The target is the ribosomal processing cysteine protease Prp from Bacillales.

Target sequence: MIAVEILYDGSNIKGFTVEGHAEYAQYGEDIVCSSVSILTIGTINSIIRMCKKEIKIEQDDGYIQVLLPKSIMKKDEAIILLTSMIYNLKDLEQNYPNNIQVLTK

Starting nanobody, numbered sequentially along the chain: QVQLVESGGGLVQAGGSLRLSCAASGFETGRVNSYWYRQAPGKEREWVAAISSGGGTTEYADSVKGRFTISRDNAKNTVYLQMNSLKPEDTAVYYCYVILFRAYWGQGTQVTVSA

Folding the sequences together gives this model.
């Protein structure tokens, strides 16, 4: 089970966490792990390239936390990219409800 | 297993040039975006340059555009930062960075630009 939690500062998205990313690979779970990786890491790389700022990443085995600095949290590029990521993660959750959970407000 | 090792830093006079190298192991650098960051004493780490996977796109901070060039040699699995027309404000520790399944930083290489 991969858990994605969206972090907020008021109504603004300030980041997210991913837990269980290094869980046991099963046939269906390999697809889910790869999809979560491309959706989250791909979004981080896109934000870095478009906003040209450091994004704070804290990580441990099977855990990653991503925090946007206040200077980009309200930029349209970051908001659109994170919203797109959330839509795709929720679609993934709908298709694989036993493998991923997406926690939003 | 994944490792980034920067080299090529040193002391150089203003107006001079340096070429930094980031030797990668444990992954193919051509398959991920690679970045250079720098951190001056007492300042936050700042983004300097990016090269896309495959090398088709390069991007630069406004403060270094036209002076710095990021490149990659896939055969050597190495990313470079050619720094020309160096200024004292370029003095910093330079880090290469990738995000693969998690974030990886090199140990950094010191660049000091003197008057």

No binder here has been made or tested, and all structures and binding effects are predictions.

## Round 1: Positions 33 and 103

With serine in place of Asn33 and leucine in place of Ala103, the binder is predicted to bind far more weakly than the starting design, which remains the incumbent. Asn33 in CDR1 only grazes target Asn45 and Arg49, while Ala103 in CDR3 rests against target Ile57 and hydrogen-bonds through its backbone to Gln59. The variant cannot be placed reliably on the target. Leucine may crowd that close approach, but the two swaps' effects cannot be separated.

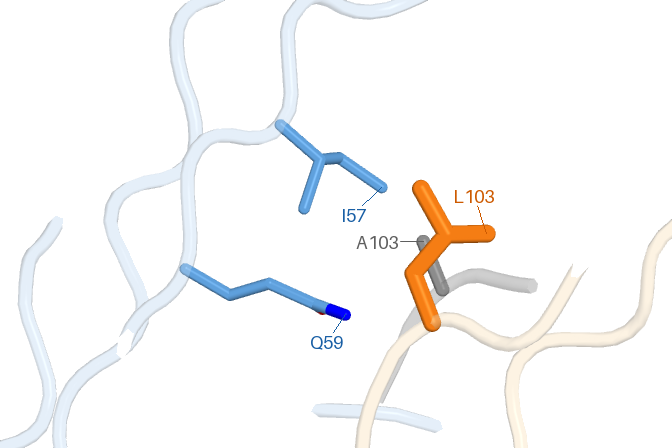
Leucine in place of Ala103 near target Ile57 and Gln59, with the old side chain gray, the new one orange and target residues blue. Here and below, any dashes link polar atoms that lie close in one sampled model; the text goes by what most predictions agree on, which may be fewer bonds.

## Round 2: Positions 59 and 99

Given aspartate in place of Glu59 and glycine in place of Ile99, predicted binding drops sharply. In the incumbent, CDR2's Glu59 forms a salt bridge with target Arg49, and CDR3's Ile99 lies against target Ile41 and Ile44. The variant has no dependable binding arrangement. Aspartate shortens the acid's reach and glycine removes a hydrophobic side chain, so either or both could be responsible.

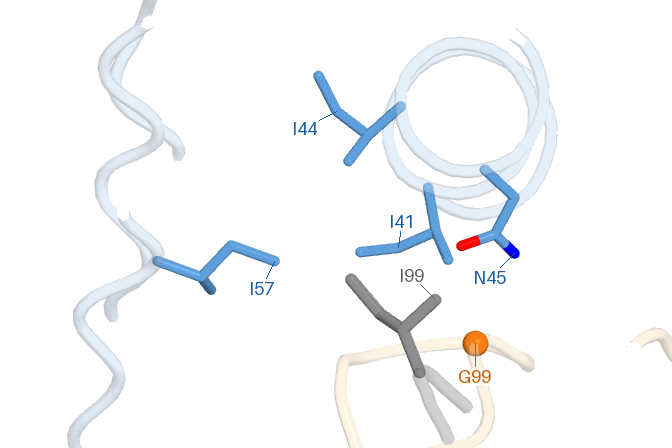
Glycine in place of Ile99, with target Ile41, Ile44, Asn45 and Ile57.

## Round 3: Position 28

For the variant with proline in place of Glu28, the computed result is near parity with the incumbent. Neither residue keeps a lasting contact with the target from this CDR1 position, which may be why the swap is tolerated. Binder Ile99 picks up a contact with target Ile57 without evident benefit, and Glu28 stays.

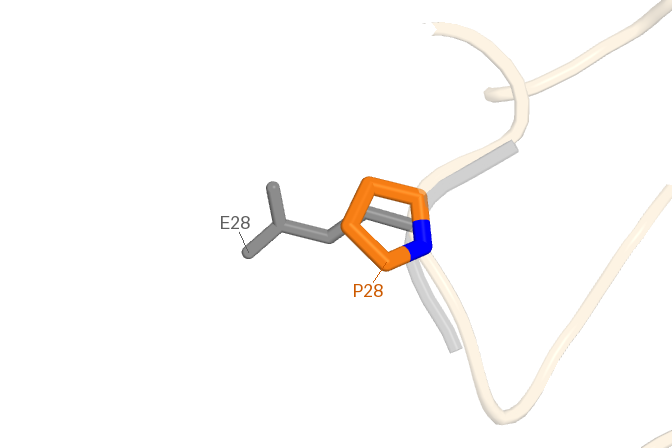
Proline in place of Glu28, with no target residue near enough to draw.

## Round 4: Position 101

The predicted outcome of arginine in place of Phe101 is a large improvement, and this variant becomes the incumbent. In CDR3, phenylalanine only brushes target Ser37, and arginine is similarly loose against Ala25 and Ile41. Elsewhere, the binder's framework Arg45 moves from simple contact with target Glu54 to a salt bridge. A flexible, charged side chain may suit this spot better than a ring, though its faint contacts do not explain so large a gain.

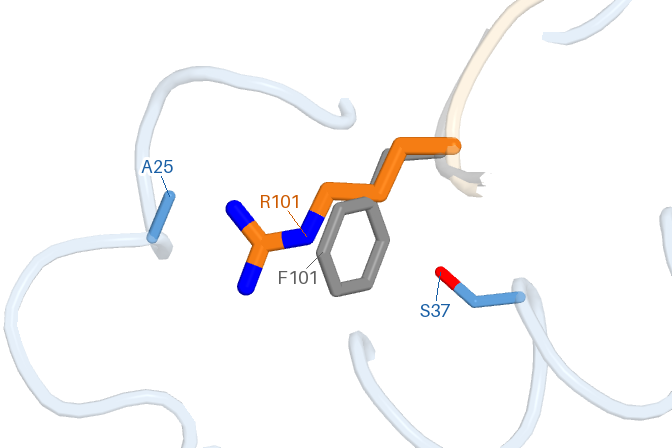
Arginine in place of Phe101, with target Ala25 and Ser37.

## Round 5: Position 99

With asparagine in place of Ile99, the binder is expected to bind far more weakly than the incumbent. Isoleucine sits against target Ile41 and Ile44, whereas the asparagine variant finds no convincing position on the target. The side chains are similar in size, which suggests that this hydrophobic face of the target helix needs a nonpolar partner.

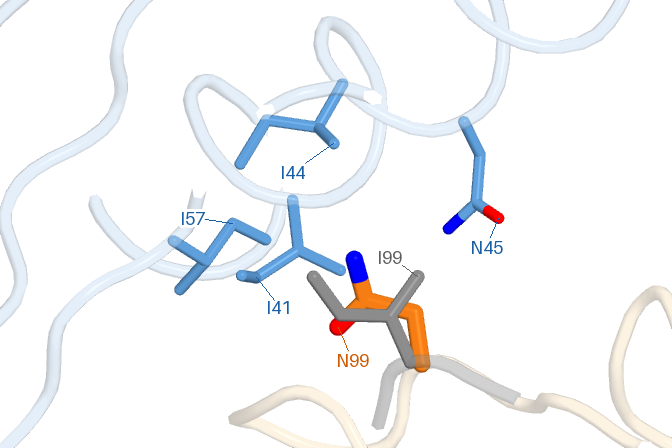
Asparagine in place of Ile99, laid onto the earlier design's pose, with target Ile41, Ile44, Asn45 and Ile57.

## Round 6: Positions 33 and 52

Modelled binding falls steeply given aspartate in place of Asn33 and leucine in place of Ser52. Both original residues lie at the fringe of target Arg49, with Asn33 also near target Asn45. The variant's placement is uncertain. Extra charge in CDR1 or extra bulk in CDR2 might disturb the fit around Arg49, but this round cannot say which.

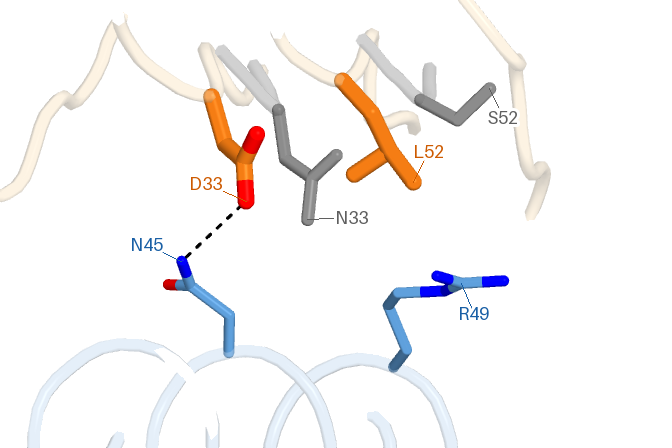
Aspartate in place of Asn33 and leucine in place of Ser52, with target Asn45 and Arg49.

## Round 7: Position 35

For asparagine in place of Tyr35, the predicted result is a large loss relative to the incumbent. This CDR1 tyrosine hydrogen-bonds to both the side chain and the backbone of target Asn45 and leans on Ile48 and Arg49. Without it, no reliable complex emerges. Asparagine can also form hydrogen bonds, but probably lacks the reach and broad ring surface to span these helix residues.

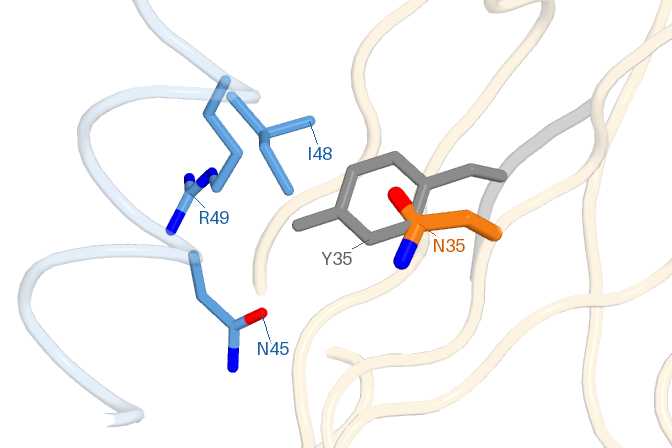
Asparagine in place of Tyr35, with target Asn45, Ile48 and Arg49.

## Round 8: Position 100

The computed effect of aspartate in place of Leu100 is an improvement, and the swap joins Arg101 in the incumbent. Old and new side chains alike only skim target Ile41. The gains appear nearby in CDR3: the backbone of Ile99 now hydrogen-bonds to target Asn45, and Arg102 to the backbone of target Asp60. Aspartate may therefore help indirectly, by favoring a loop shape that lines up its neighbors.

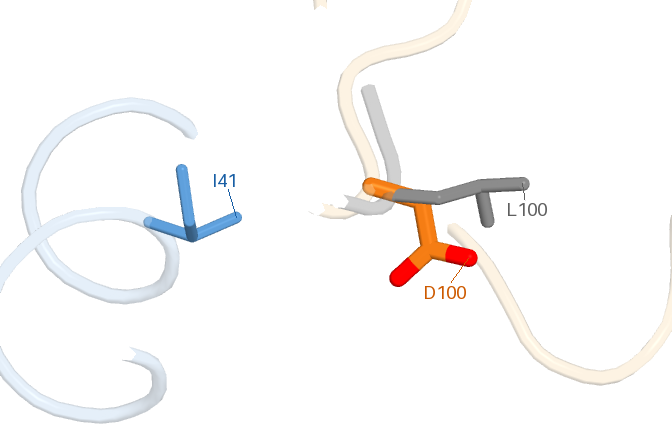
Aspartate in place of Leu100, with target Ile41.

## Round 9: Position 33

With aspartate in place of Asn33 as the sole swap, the binder is predicted to bind more weakly. Aspartate keeps asparagine's contact with target Asn45 and adds a salt bridge to Arg49, but binder Glu59 no longer nestles against that arginine. The two acids may compete for one partner, so that the new ion pair costs more than it brings. Asn33 stays.

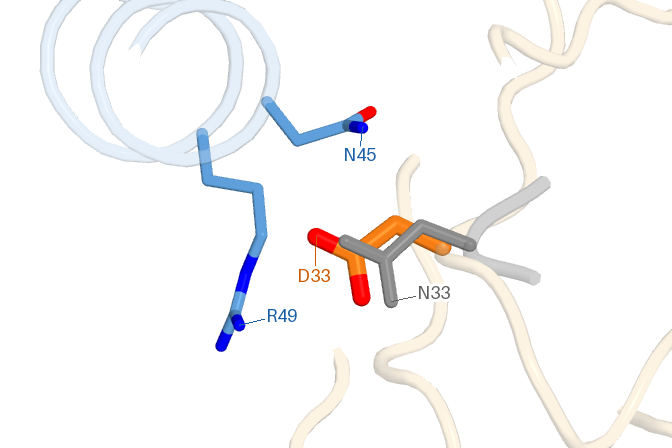
Aspartate in place of Asn33, with target Asn45 and Arg49.

## Round 10: Position 59

Given leucine in place of Glu59, expected binding drops a long way. Glutamate both lies along target Arg49 and pairs with its charge, while the leucine variant has no well-defined place on the target. Leucine offers nonpolar surface but no charge, which points to the salt bridge as the important part of this contact.

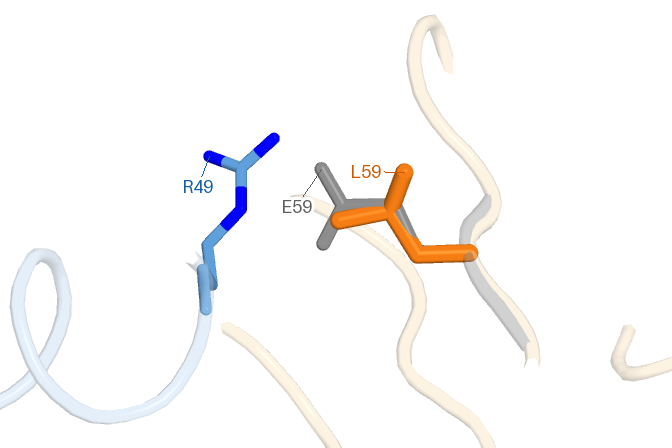
Leucine in place of Glu59, laid onto the earlier design's pose, with target Arg49.

## Round 11: Position 101

For tyrosine in place of Arg101, the modelled result is a heavy loss against the incumbent. Arginine lightly touches target Ser37, Ile41 and Ile64, whereas tyrosine settles against Glu23 and Tyr24. The salt bridge from binder Arg45 to target Glu54 disappears. Accommodating the ring may shift the binder, in which case closer local contact comes at a cost elsewhere.

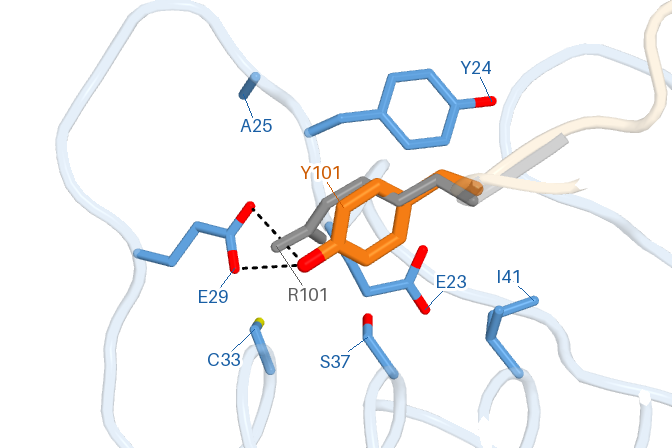
Tyrosine in place of Arg101, with target residues including Glu23, Tyr24, Ser37 and Ile41.

## Round 12: Position 101

The predicted outcome of phenylalanine in place of Arg101, restoring the starting residue, is a large loss. The ring trades arginine's light contacts for one with target His21. Binder Arg45 loses its salt bridge to target Glu54, and binder Arg102 its hydrogen bond to the target's Asp60 backbone. With tyrosine faring badly too, the position appears to favor arginine over an aromatic ring, with or without a hydroxyl.

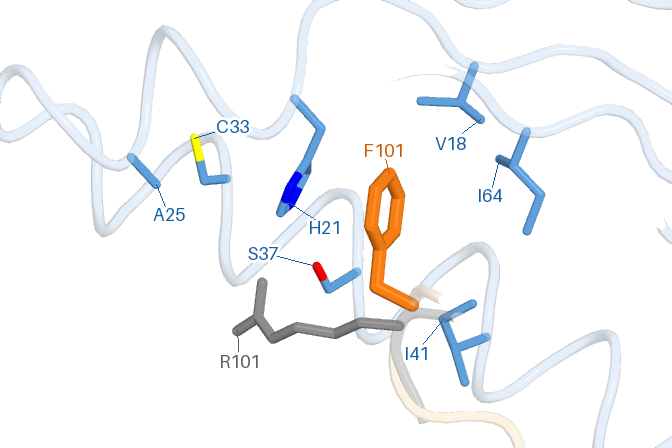
Phenylalanine in place of Arg101, with target residues including His21, Ser37, Ile41 and Ile64.

## Round 13: Positions 33 and 101

With aspartate in place of Asn33 and phenylalanine in place of Arg101, the binder is computed to bind far more weakly. Asp33 again touches target Asn45 and pairs with Arg49, at the expense of binder Glu59's close fit there. Phe101 this time rests on target Ser37. Each swap is already unfavorable alone. The bridge from binder Arg45 to target Glu54 survives here, so its loss is unlikely to be the whole explanation for the aromatic variants.

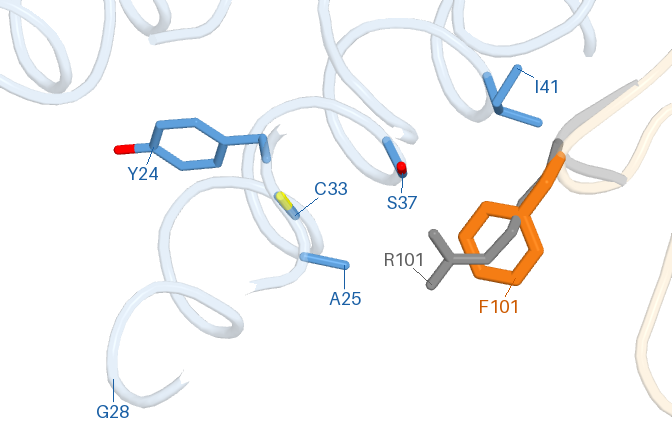
Phenylalanine in place of Arg101, with target residues including Tyr24, Ala25, Ser37 and Ile41.

## Round 14: Position 59

Predicted binding declines sharply given phenylalanine in place of Glu59. The salt bridge to target Arg49 is no longer possible, and the variant cannot be positioned with confidence. An aromatic ring can stack against arginine, but here it seems no better a substitute for the acid than leucine is.

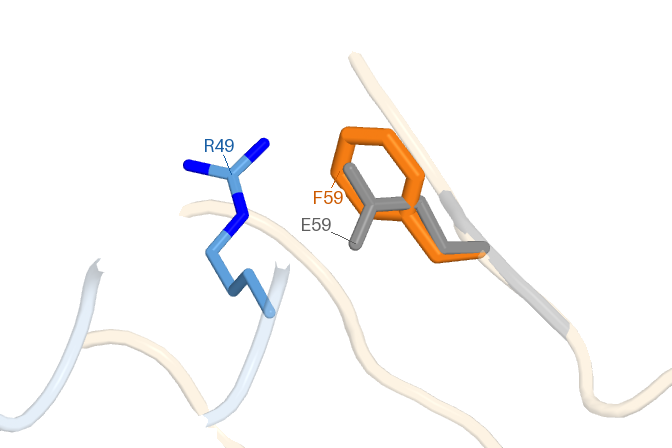
Phenylalanine in place of Glu59, laid onto the earlier design's pose, with target Arg49.

## Round 15: Position 102

For lysine in place of Arg102, the expected result is a loss relative to the incumbent. Lysine keeps the positive charge and the contact with target Gln59, but not the hydrogen bond to the Asp60 backbone. The backbone bond from binder Ile99 to target Asn45 also goes, so both gains of round 8 are undone. Arginine's longer reach and broad hydrogen-bonding head probably matter beyond charge alone.

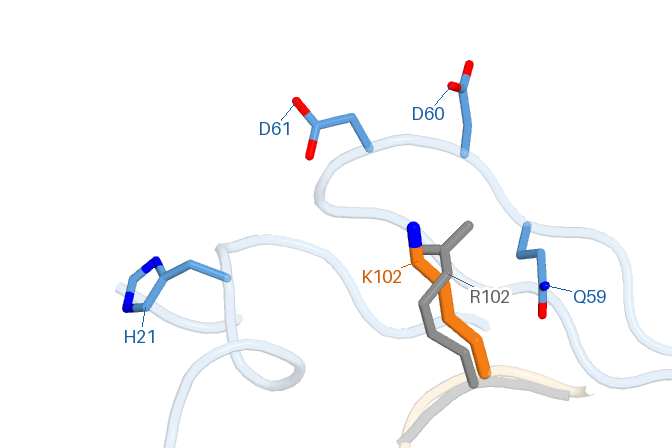
Lysine in place of Arg102, with target His21, Gln59, Asp60 and Asp61.

## Round 16: Position 97

The modelled effect of proline in place of Tyr97 is a loss. At the base of CDR3, tyrosine makes glancing contact with target Ile48 and Ile57, while proline makes none that persists. The ring may help cover these hydrophobic residues, and proline could also strain the binder's backbone.

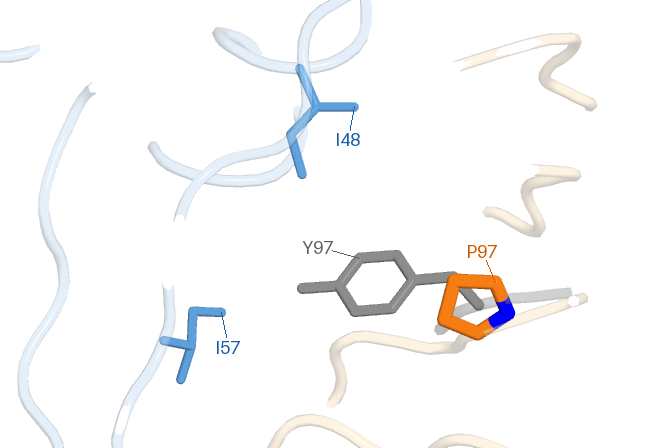
Proline in place of Tyr97, with target Ile48 and Ile57.

## Round 17: Position 97

With valine in place of Tyr97, the binder is predicted to bind more weakly. Valine likewise fails to hold contact with target Ile48 and Ile57. Since it lacks proline's backbone restrictions, the simpler explanation for both variants is the missing large side chain, and Tyr97 stays.

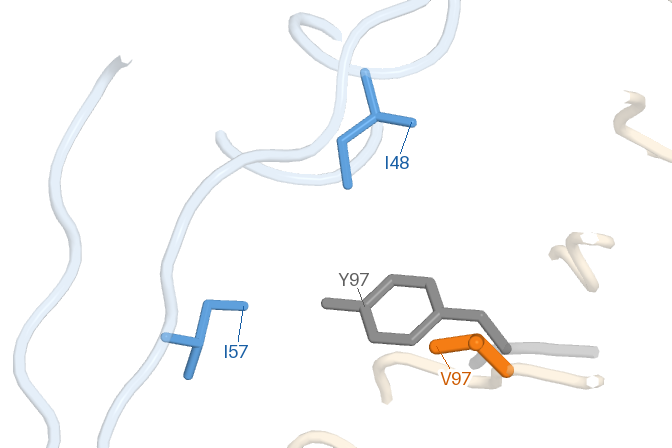
Valine in place of Tyr97, with target Ile48 and Ile57.

## Round 18: Positions 29 and 99

Given valine in place of Thr29 and leucine in place of Ile99, predicted binding rises, and both swaps are kept. Position 29 in CDR1 has no lasting target contact before or after. Leu99 retains isoleucine's contacts with target Ile41, Ile44 and Ile57 and the backbone hydrogen bond to Asn45, and now also presses against Asn45. Leucine's different branching may fit this patch better, although neither swap is tried alone, so the credit belongs to the pair.

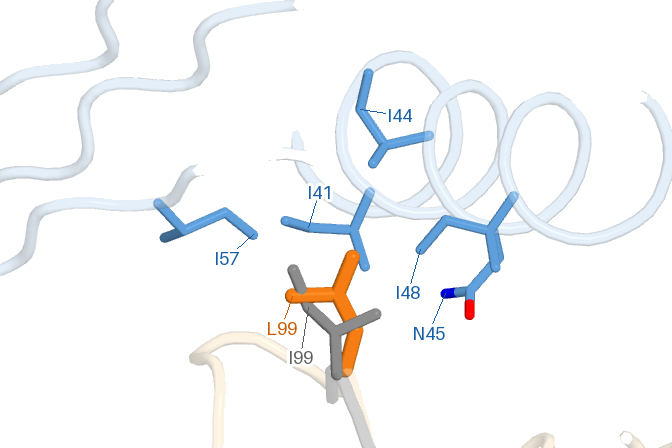
Leucine in place of Ile99, with target Ile41, Ile44, Asn45, Ile48 and Ile57.

## The resulting design

The best design overall carries Val29, Leu99, Asp100 and Arg101. It is predicted to bind far better than the starting nanobody, with a confidently modelled interface.

Final sequence: QVQLVESGGGLVQAGGSLRLSCAASGFEVGRVNSYWYRQAPGKEREWVAAISSGGGTTEYADSVKGRFTISRDNAKNTVYLQMNSLKPEDTAVYYCYVLDRRAYWGQGTQVTVSA

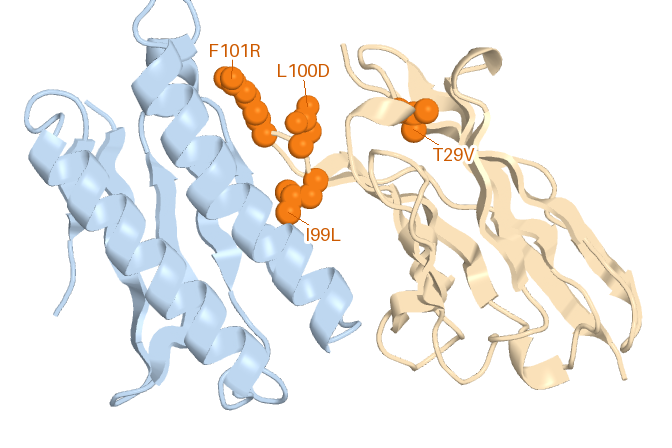
The final complex, with the target pale blue, the binder pale orange and side chains that differ from the start as orange spheres.

## What Prp wants from a binder

The predictions favor a binder that covers the target helix from Ile41 to Arg49 and the neighboring strand. Binder position 99 needs an aliphatic side chain, leucine or isoleucine, against target Ile41, Ile44 and Ile57. Tyr35 supplies a ring and hydrogen bonds across target Asn45, Ile48 and Arg49, and Glu59 supplies the acid for Arg49.

Along the strand, the models favor arginine at binder position 102 to reach the target's Asp60 backbone, beside Ala103 and its backbone bond to target Gln59. Binder Tyr97, Asp100 and Arg101 are preferred despite little direct contact. Framework Tyr37, Arg45, Trp47, Tyr60 and Trp105 meet the target loop from Lys52 to Glu54, though no round varies them.

The predictions argue against asparagine at binder positions 35 and 99, nonpolar residues at 59, aromatic rings at 101, lysine at 102, small residues at 97, and a second acid at 33 competing for target Arg49.